A nanobody against a bacterial ChrR-like cupin

A leucine on a surface loop was the most distinctive residue of this site, with nanobody side chains from the framework, CDR2 and CDR3 gathered around it. The target was a ChrR-like cupin domain-containing protein from bacteria, possibly just one domain of it. All the structures and binding effects here were computed, and only experiments could confirm them.

Target sequence: MNLTDGYVAAAVENAPVKELFPGIRLRSLWTGDNGAKAHVLEMDPGTSWEGLDVHEPGPEEVFVVSGTFNDGARDYPAGTFIHAPAGSSHIPQTTTGCTLFVFYPEG

Starting nanobody: QVQLQESGGGLVEAGGSLRLSCLGSGLISEFSAVGWFRQAPGKEREFVASINRKGTYINYADSVKGRFTISRDNAKNTVYLQMSSLKPEDTAVYYCAGAGRFSPQVWGQGTQVTVSS

A model of the two together, with the target as the first chain:
Amino acid sequence: MNLTDGYVAAAVENAPVKELFPGIRLRSLWTGDNGAKAHVLEMDPGTSWEGLDVHEPGPEEVFVVSGTFNDGARDYPAGTFIHAPAGSSHIPQTTTGCTLFVFYPEG
Amino acid sequence: QVQLQESGGGLVEAGGSLRLSCLGSGLISEFSAVGWFRQAPGKEREFVASINRKGTYINYADSVKGRFTISRDNAKNTVYLQMSSLKPEDTAVYYCAGAGRFSPQVWGQGTQVTVSS
């Protein structure tokens, strides 16, 4: 394997963006060979998911980049890693606003 | 796209029971999870209960734990909310919602539940 061979880099400001709900944006960074996905989720202050965020077909790996993320039950400050098992769901929300890195190893 | 329709709402005395149904126009199992939400007048819509496709993850709001049960019957293409020990504060329009990853939620029209004291 060559060093850096197959590297993909994506700057968030250049990433394709989809507004999922008012004030909540999903930025798509990368899709891997097996369907894995890397995203950034941006949530403005005072926003909440309008329904369920469901983790299928596989788990969701979350890192809180900035602000405080609430999953509907607990607050997670910046610097927190969260593993959400496949089949689980939560209701993302935030008082402060937050930015999350989200990885879907199984898409 | 599968559409959802709630039924089973009505007026009931405190302490009573109701069963709500959420029926899909197509296969409700196309959703990764189905949830029940409710909205009282002047309040924001709030989560009540959810069940994933396989039935392995079931969640309840703290305010309804022990009183409400969510279930699904794939043969009837329906998700149920069995409500018991109803209280006046359970009065709301109840909505079912179908969720898939990266897709907008699909919401039913809502069914009114009114609990008299």

Numbering runs sequentially along each chain, with no antibody scheme. The leucine was target L52, surrounded by the binder's F37, F47, S50, A99 and Q105. Nearby, binder S32 and A33 lay against target V54, and binder R53 formed a salt bridge with target E56. In CDR3, R101 and F102 reached target Y104, while in CDR2, N52 and Y57 met target G87. Each variant carried one swap and was compared with the parent, the best design up to that point.

The first swap was V to T at position 34, in CDR1, and predicted binding was weaker. V34 had only grazed target L52, and the variant could not be placed on the target with confidence. So marginal a contact explains little, though a polar group here may have disturbed the nanobody's own packing.

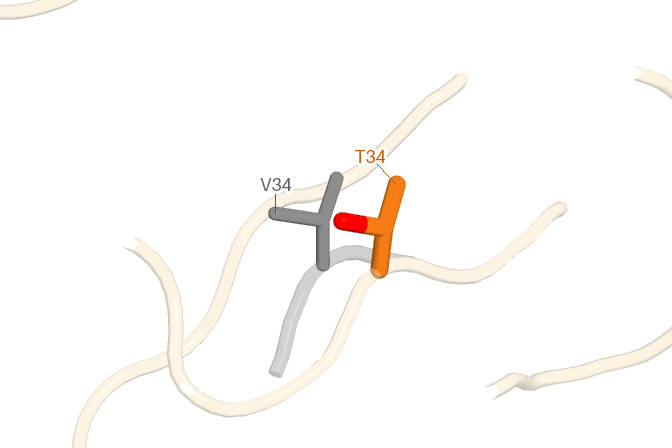
V to T at binder position 34, with the old side chain gray and the new one orange; target residues, blue in these close-ups, are too distant to be drawn here. Throughout, dashed lines are the polar contacts of just the one model drawn; the text goes by what most predictions agree on, which may be fewer bonds.

With S to K at position 50, in CDR2, computed binding went down. The small serine had rested against target L52. Lysine brought length and charge to that spot, but the model found no reliable arrangement for the complex, leaving the cause open.

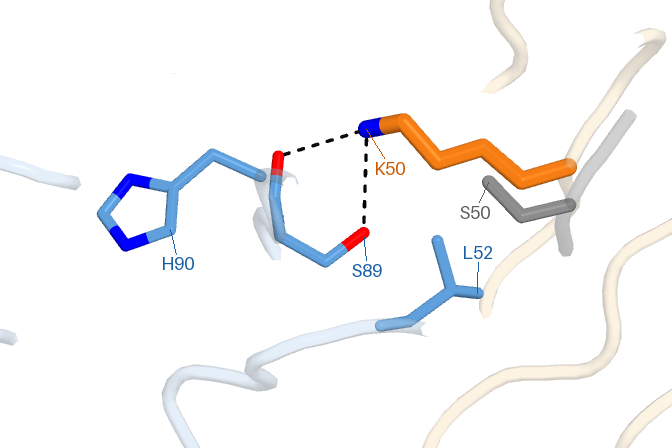
S to K at binder position 50, with target L52, S89 and H90.

Swapping Q to K at position 105, in CDR3, made the modelled interaction weaker. The glutamine had lain along target E50, G51 and L52 and hydrogen-bonded to the L52 backbone. The variant's placement was uncertain, but lysine's charged tip was probably a poor substitute for a neutral amide, even with acidic E50 nearby.

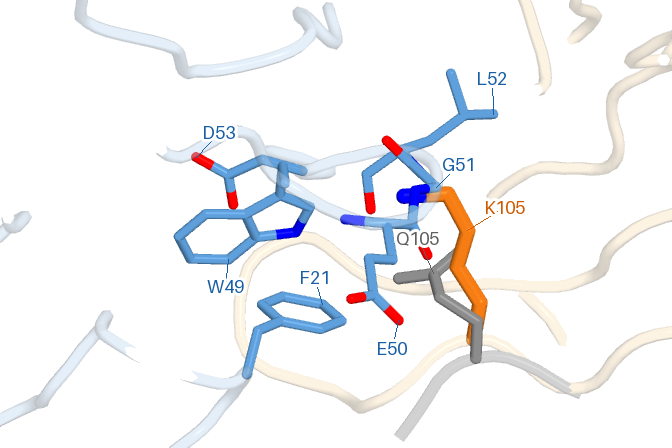
Q to K at binder position 105, laid onto the earlier design's pose, with target W49, E50, G51 and L52.

Predicted binding was weaker with S to N at position 32, in CDR1. The serine had sat against target V54 and E56, and no dependable complex emerged with asparagine. Both side chains are polar, so the extra bulk may have been the difficulty.

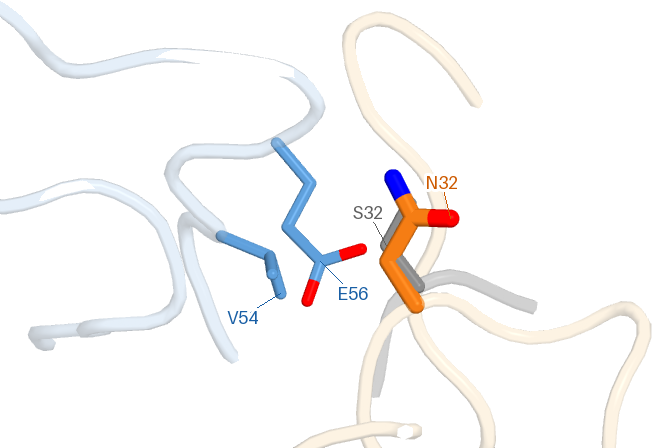
S to N at binder position 32, with target V54 and E56.

When CDR2 took R to Y at position 53, computed binding went down. The arginine had formed the salt bridge with target E56, which an uncharged tyrosine cannot make. The variant had no well-defined binding mode, and losing the charge pair was the likeliest cause.

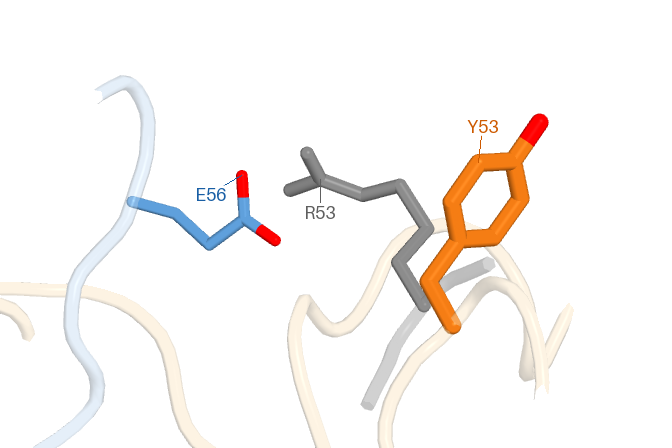
R to Y at binder position 53, with target E56.

The modelled interaction got weaker after A to P at position 33, in CDR1. Alanine's methyl group had touched target V54, whereas the proline variant could not be positioned reliably. Proline removes a backbone NH and restricts the chain, which may have distorted this stretch.

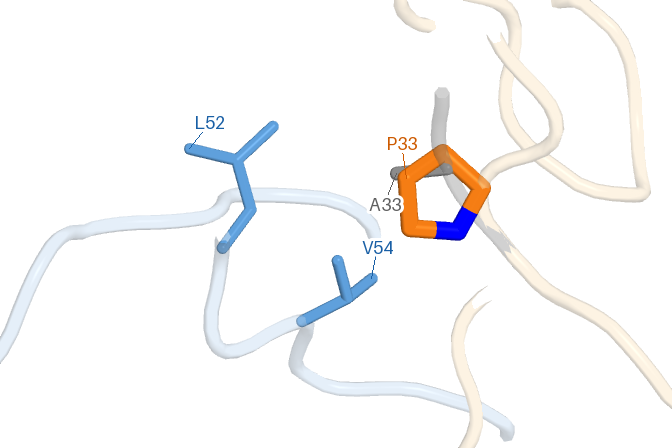
A to P at binder position 33, with target L52 and V54.

Next came N to L at position 59, in CDR2, for which predicted binding was weaker. The asparagine had merely brushed target S89, and the leucine variant gave no trustworthy complex. A hydrophobic side chain may have suited that polar edge poorly, but the contacts did not settle it.

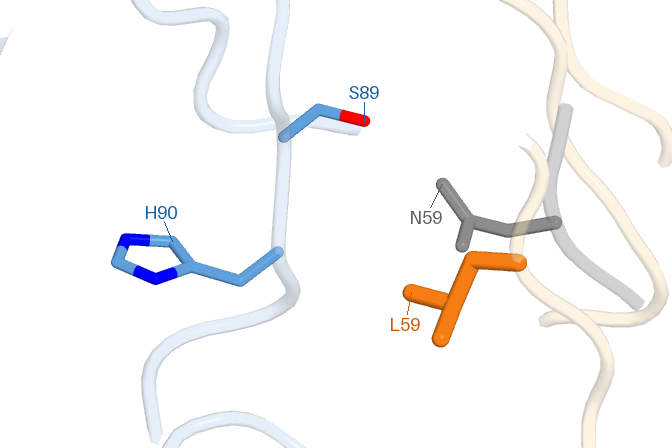
N to L at binder position 59, with target S89 and H90.

For A to V at position 99, in CDR3, computed binding went down. The alanine had sat directly against target L52, and with valine the docking became uncertain. Valine's branch presumably crowded a spot where one methyl group was enough.

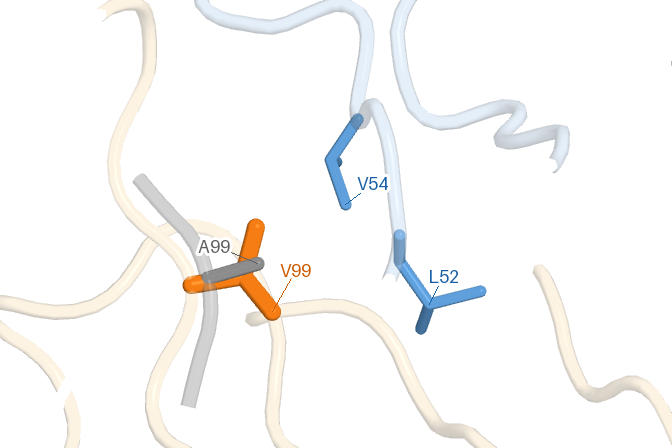
A to V at binder position 99, with target L52 and V54.

With Q to N at position 105, predicted binding was stronger. The asparagine kept the hydrogen bond to the target's L52 backbone and the contact with G51, while giving up the glutamine's packing against E50 and L52. Elsewhere, binder F37 now reached target I91, and binder A99 reached target V54. The shorter amide seemed to hold the same bond while letting the surfaces settle closer. This variant became the parent.

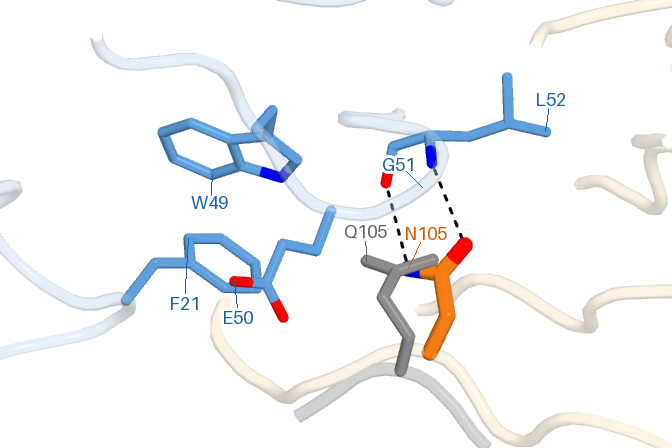
Q to N at binder position 105, with target W49, E50, G51 and L52.

On that background, N to G at position 59 left computed binding about the same. The asparagine's glancing contact with target S89 disappeared, and glycine made no lasting contact of its own. The side chain apparently contributed little, although leucine had shown that not every replacement was harmless. The parent kept its asparagine.

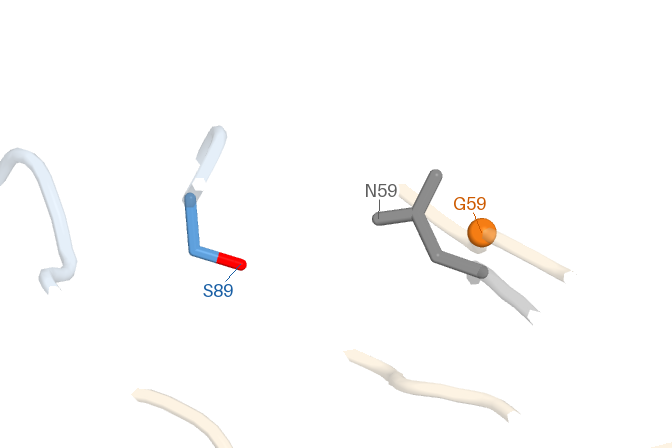
N to G at binder position 59, with target S89.

Swapping N to A at position 105 made the modelled interaction weaker. Alanine has no side-chain group to take over the hydrogen bond to the target's L52 backbone, and the complex was no longer well defined. This suggested that asparagine's advantage involved its amide as well as its shortness.

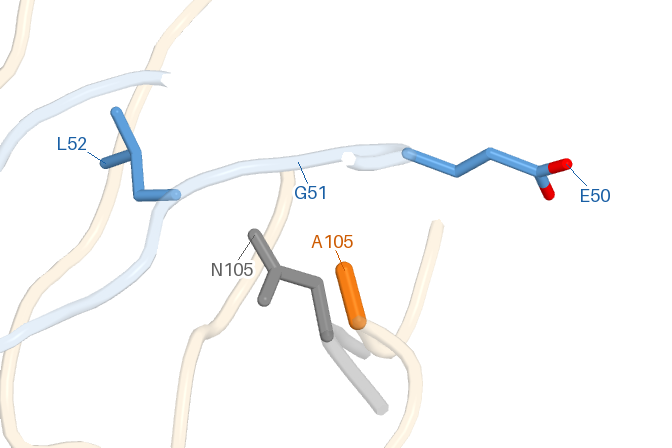
N to A at binder position 105, with target E50, G51 and L52.

Predicted binding was essentially unchanged by R to K at position 101, in CDR3. The arginine had hydrogen-bonded to the backbone at target E56, G58 and G107 and leaned against E56 and Y104. Lysine kept the bonds to E56 and G107 and the contact with Y104, so the remainder appeared dispensable. The swap was not carried forward.

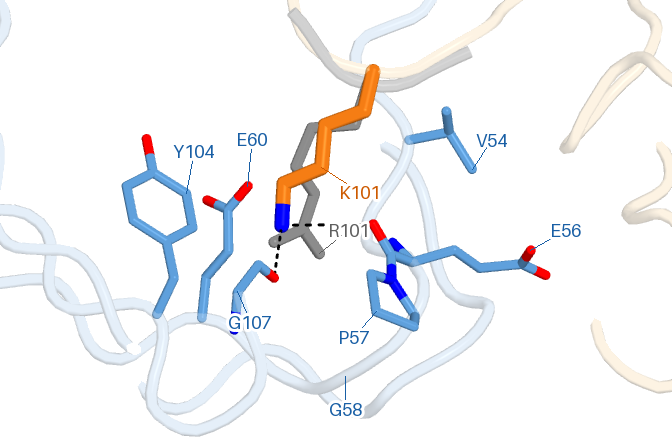
R to K at binder position 101, with target E56, G58, Y104 and G107.

With N to D at position 105, computed binding went down sharply. The asparagine had touched target G51 and bonded to the L52 backbone, while the aspartate variant had no reliable placement. Aspartate is nearly the same shape, but its side chain cannot donate a hydrogen bond and would bring negative charge near target E50. Either could account for the loss.

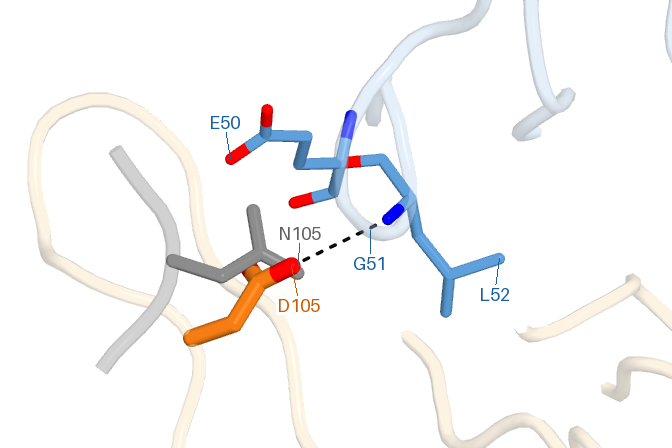
N to D at binder position 105, with target E50, G51 and L52.

The modelled interaction got much weaker with G to Y at position 35, in CDR1. The glycine had been just within reach of target L52, and no convincing complex formed with tyrosine. A large ring probably took up the space that the target's leucine needed.

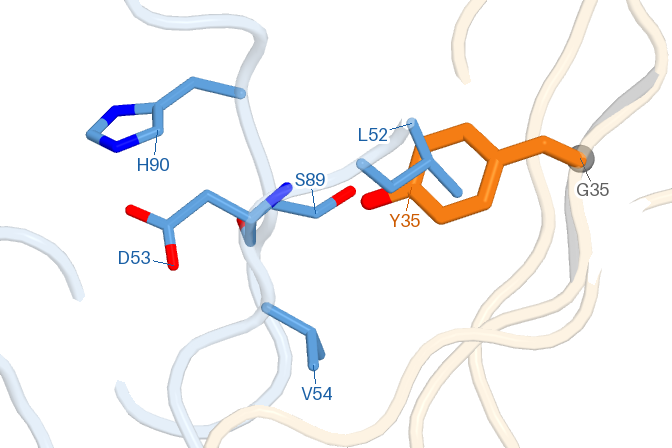
G to Y at binder position 35, laid onto the earlier design's pose, with target L52, D53, V54 and S89.

S to K at position 50 came up again, now alongside binder N105, and predicted binding was about the same. Like the serine, lysine touched target L52, and it added hydrogen bonds to the side chain and backbone of target S89. However, binder A33 and A99 lost contact with target V54, binder F47 lost target L52, and binder R101 sat near the like-charged target K37. The gains and losses seemed to cancel, and the serine stayed. Given the earlier result, the cost of this swap appeared to depend on the parent.

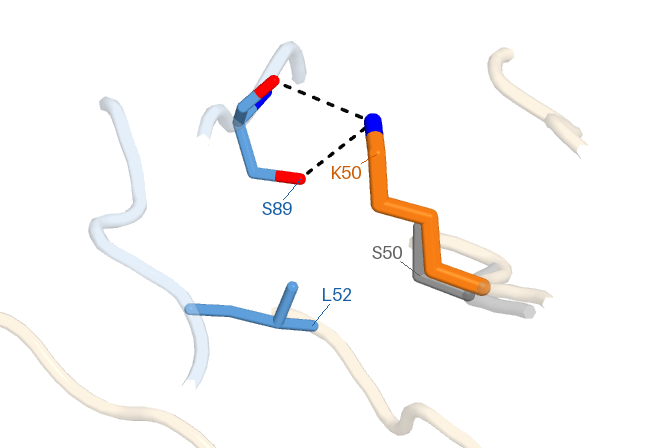
S to K at binder position 50, with target L52 and S89.

After F to L at position 102, in CDR3, predicted binding was much stronger. In the parent, the phenylalanine had lain against target K37, H39 and Y104, with a backbone hydrogen bond to target K18. The leucine kept Y104 but otherwise nestled among target L20, L26 and W49, and its backbone bonded to target D53. Binder G100 also gained a backbone-to-backbone hydrogen bond with target V54, although binder A99 lost touch with that valine. The smaller, more flexible side chain apparently fitted this hydrophobic pocket better and drew the CDR3 backbone against the target's strand. This became the new parent.

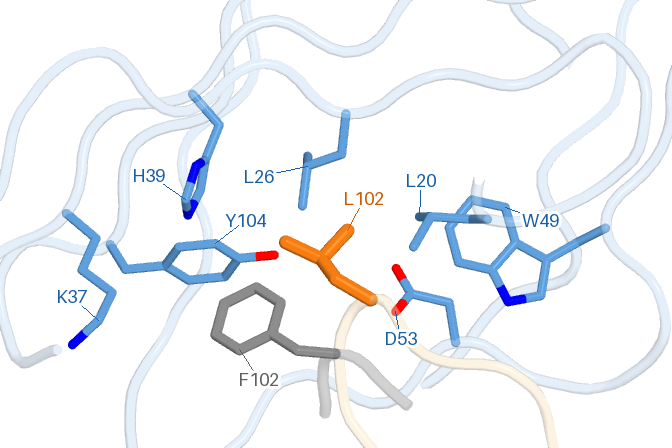
F to L at binder position 102, with target L20, L26, K37, H39, W49, D53 and Y104.

Computed binding went down steeply for N to E at position 105. The asparagine had still been holding the target's G51 and L52 backbone, and with glutamate the binding mode was unresolved. The result echoed aspartate and suggested that this loop, with its own E50, disfavored an acid of either length.

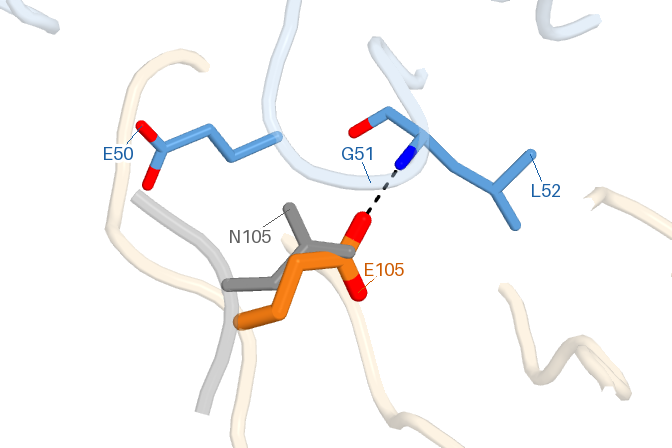
N to E at binder position 105, with target E50, G51 and L52.

With R to Q at position 101, the modelled interaction got stronger. In this parent, the arginine had bonded to the backbone at target E56 and G107 and lain against E56 and Y104, but it was also close to the positive target K37. Glutamine kept only the E56 backbone bond and the Y104 contact. Relief of charge repulsion plausibly outweighed the lost contacts, which would also fit the lack of gain from lysine. The swap was carried forward.

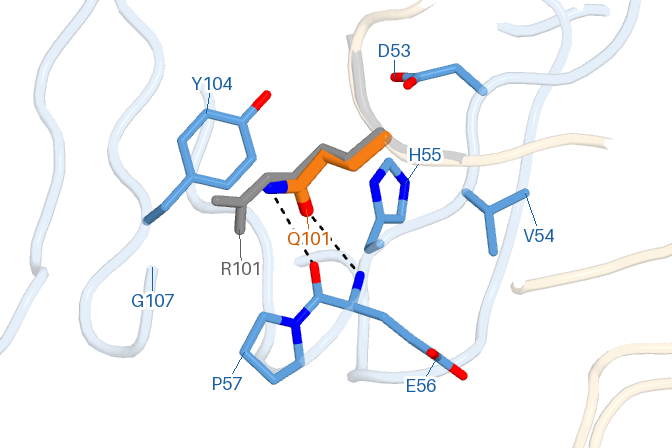
R to Q at binder position 101, with target V54, E56, Y104 and G107.

Swapping S to L at position 32 made predicted binding much weaker. Leucine still touched target V54 and E56, but lost the hydrogen bond that the serine made to E56 in this parent. The backbone bond between binder G100 and target V54 also went, and a new contact between binder S50 and target L52 did not compensate. Together with asparagine, this pointed to a tight spot suited to a small hydroxyl-bearing residue.

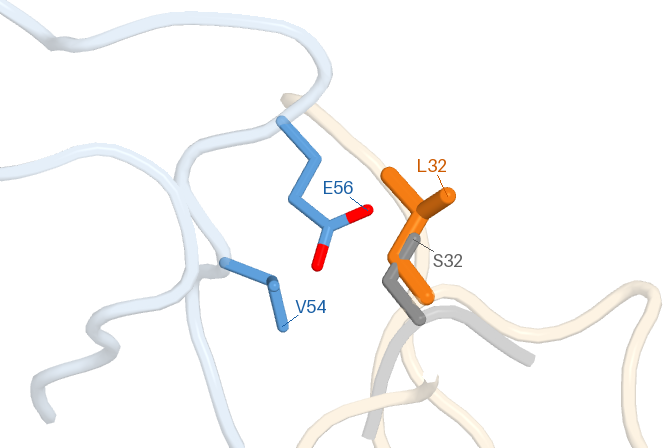
S to L at binder position 32, with target V54 and E56.

The best design overall carried Q to N at position 105, F to L at position 102 and R to Q at position 101, all in CDR3. Its predicted binding was much stronger than that of the starting nanobody, and its interface was modelled with confidence.

Final nanobody: QVQLQESGGGLVEAGGSLRLSCLGSGLISEFSAVGWFRQAPGKEREFVASINRKGTYINYADSVKGRFTISRDNAKNTVYLQMSSLKPEDTAVYYCAGAGQLSPNVWGQGTQVTVSS

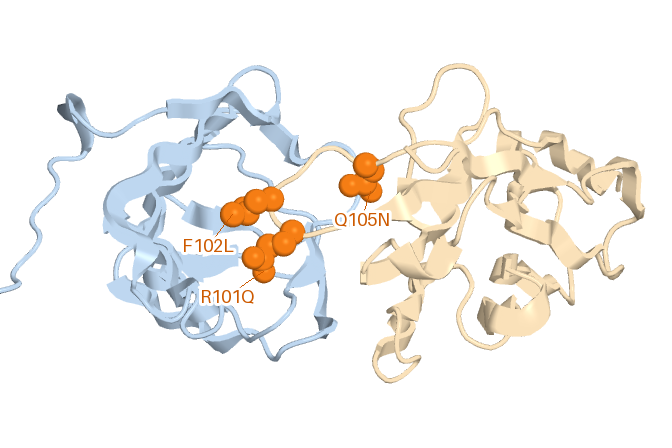
The whole final complex, with the target pale blue, the binder pale orange and the side chains that differ from the start as orange spheres.

For this target, the predictions favored a close fit around its L52 loop and the adjoining strand. On the binder, that meant leucine at 102 for the pocket lined by target L26, W49 and Y104, and a short neutral amide at 105 to bond to the target's L52 backbone. They favored neutral glutamine at 101, near target K37, along with arginine at 53 and serine at 32 to engage target E56. Binder F37, F47 and W107 cradled the target's G51 and L52 loop, binder G100 paired with the target's V54 backbone, and binder N52 and Y57 held target G87, though none of these was varied.

The predictions argued against bulkier residues at binder positions 32, 35 and 99, proline at 33, threonine at 34, leucine at 59, and either a charge or alanine at 105. Extra hydrogen bonds from lysine at 50 brought no net gain. Every swap that raised computed binding shortened a CDR3 side chain while preserving its amide, its hydrophobic character or its bond to the target's backbone.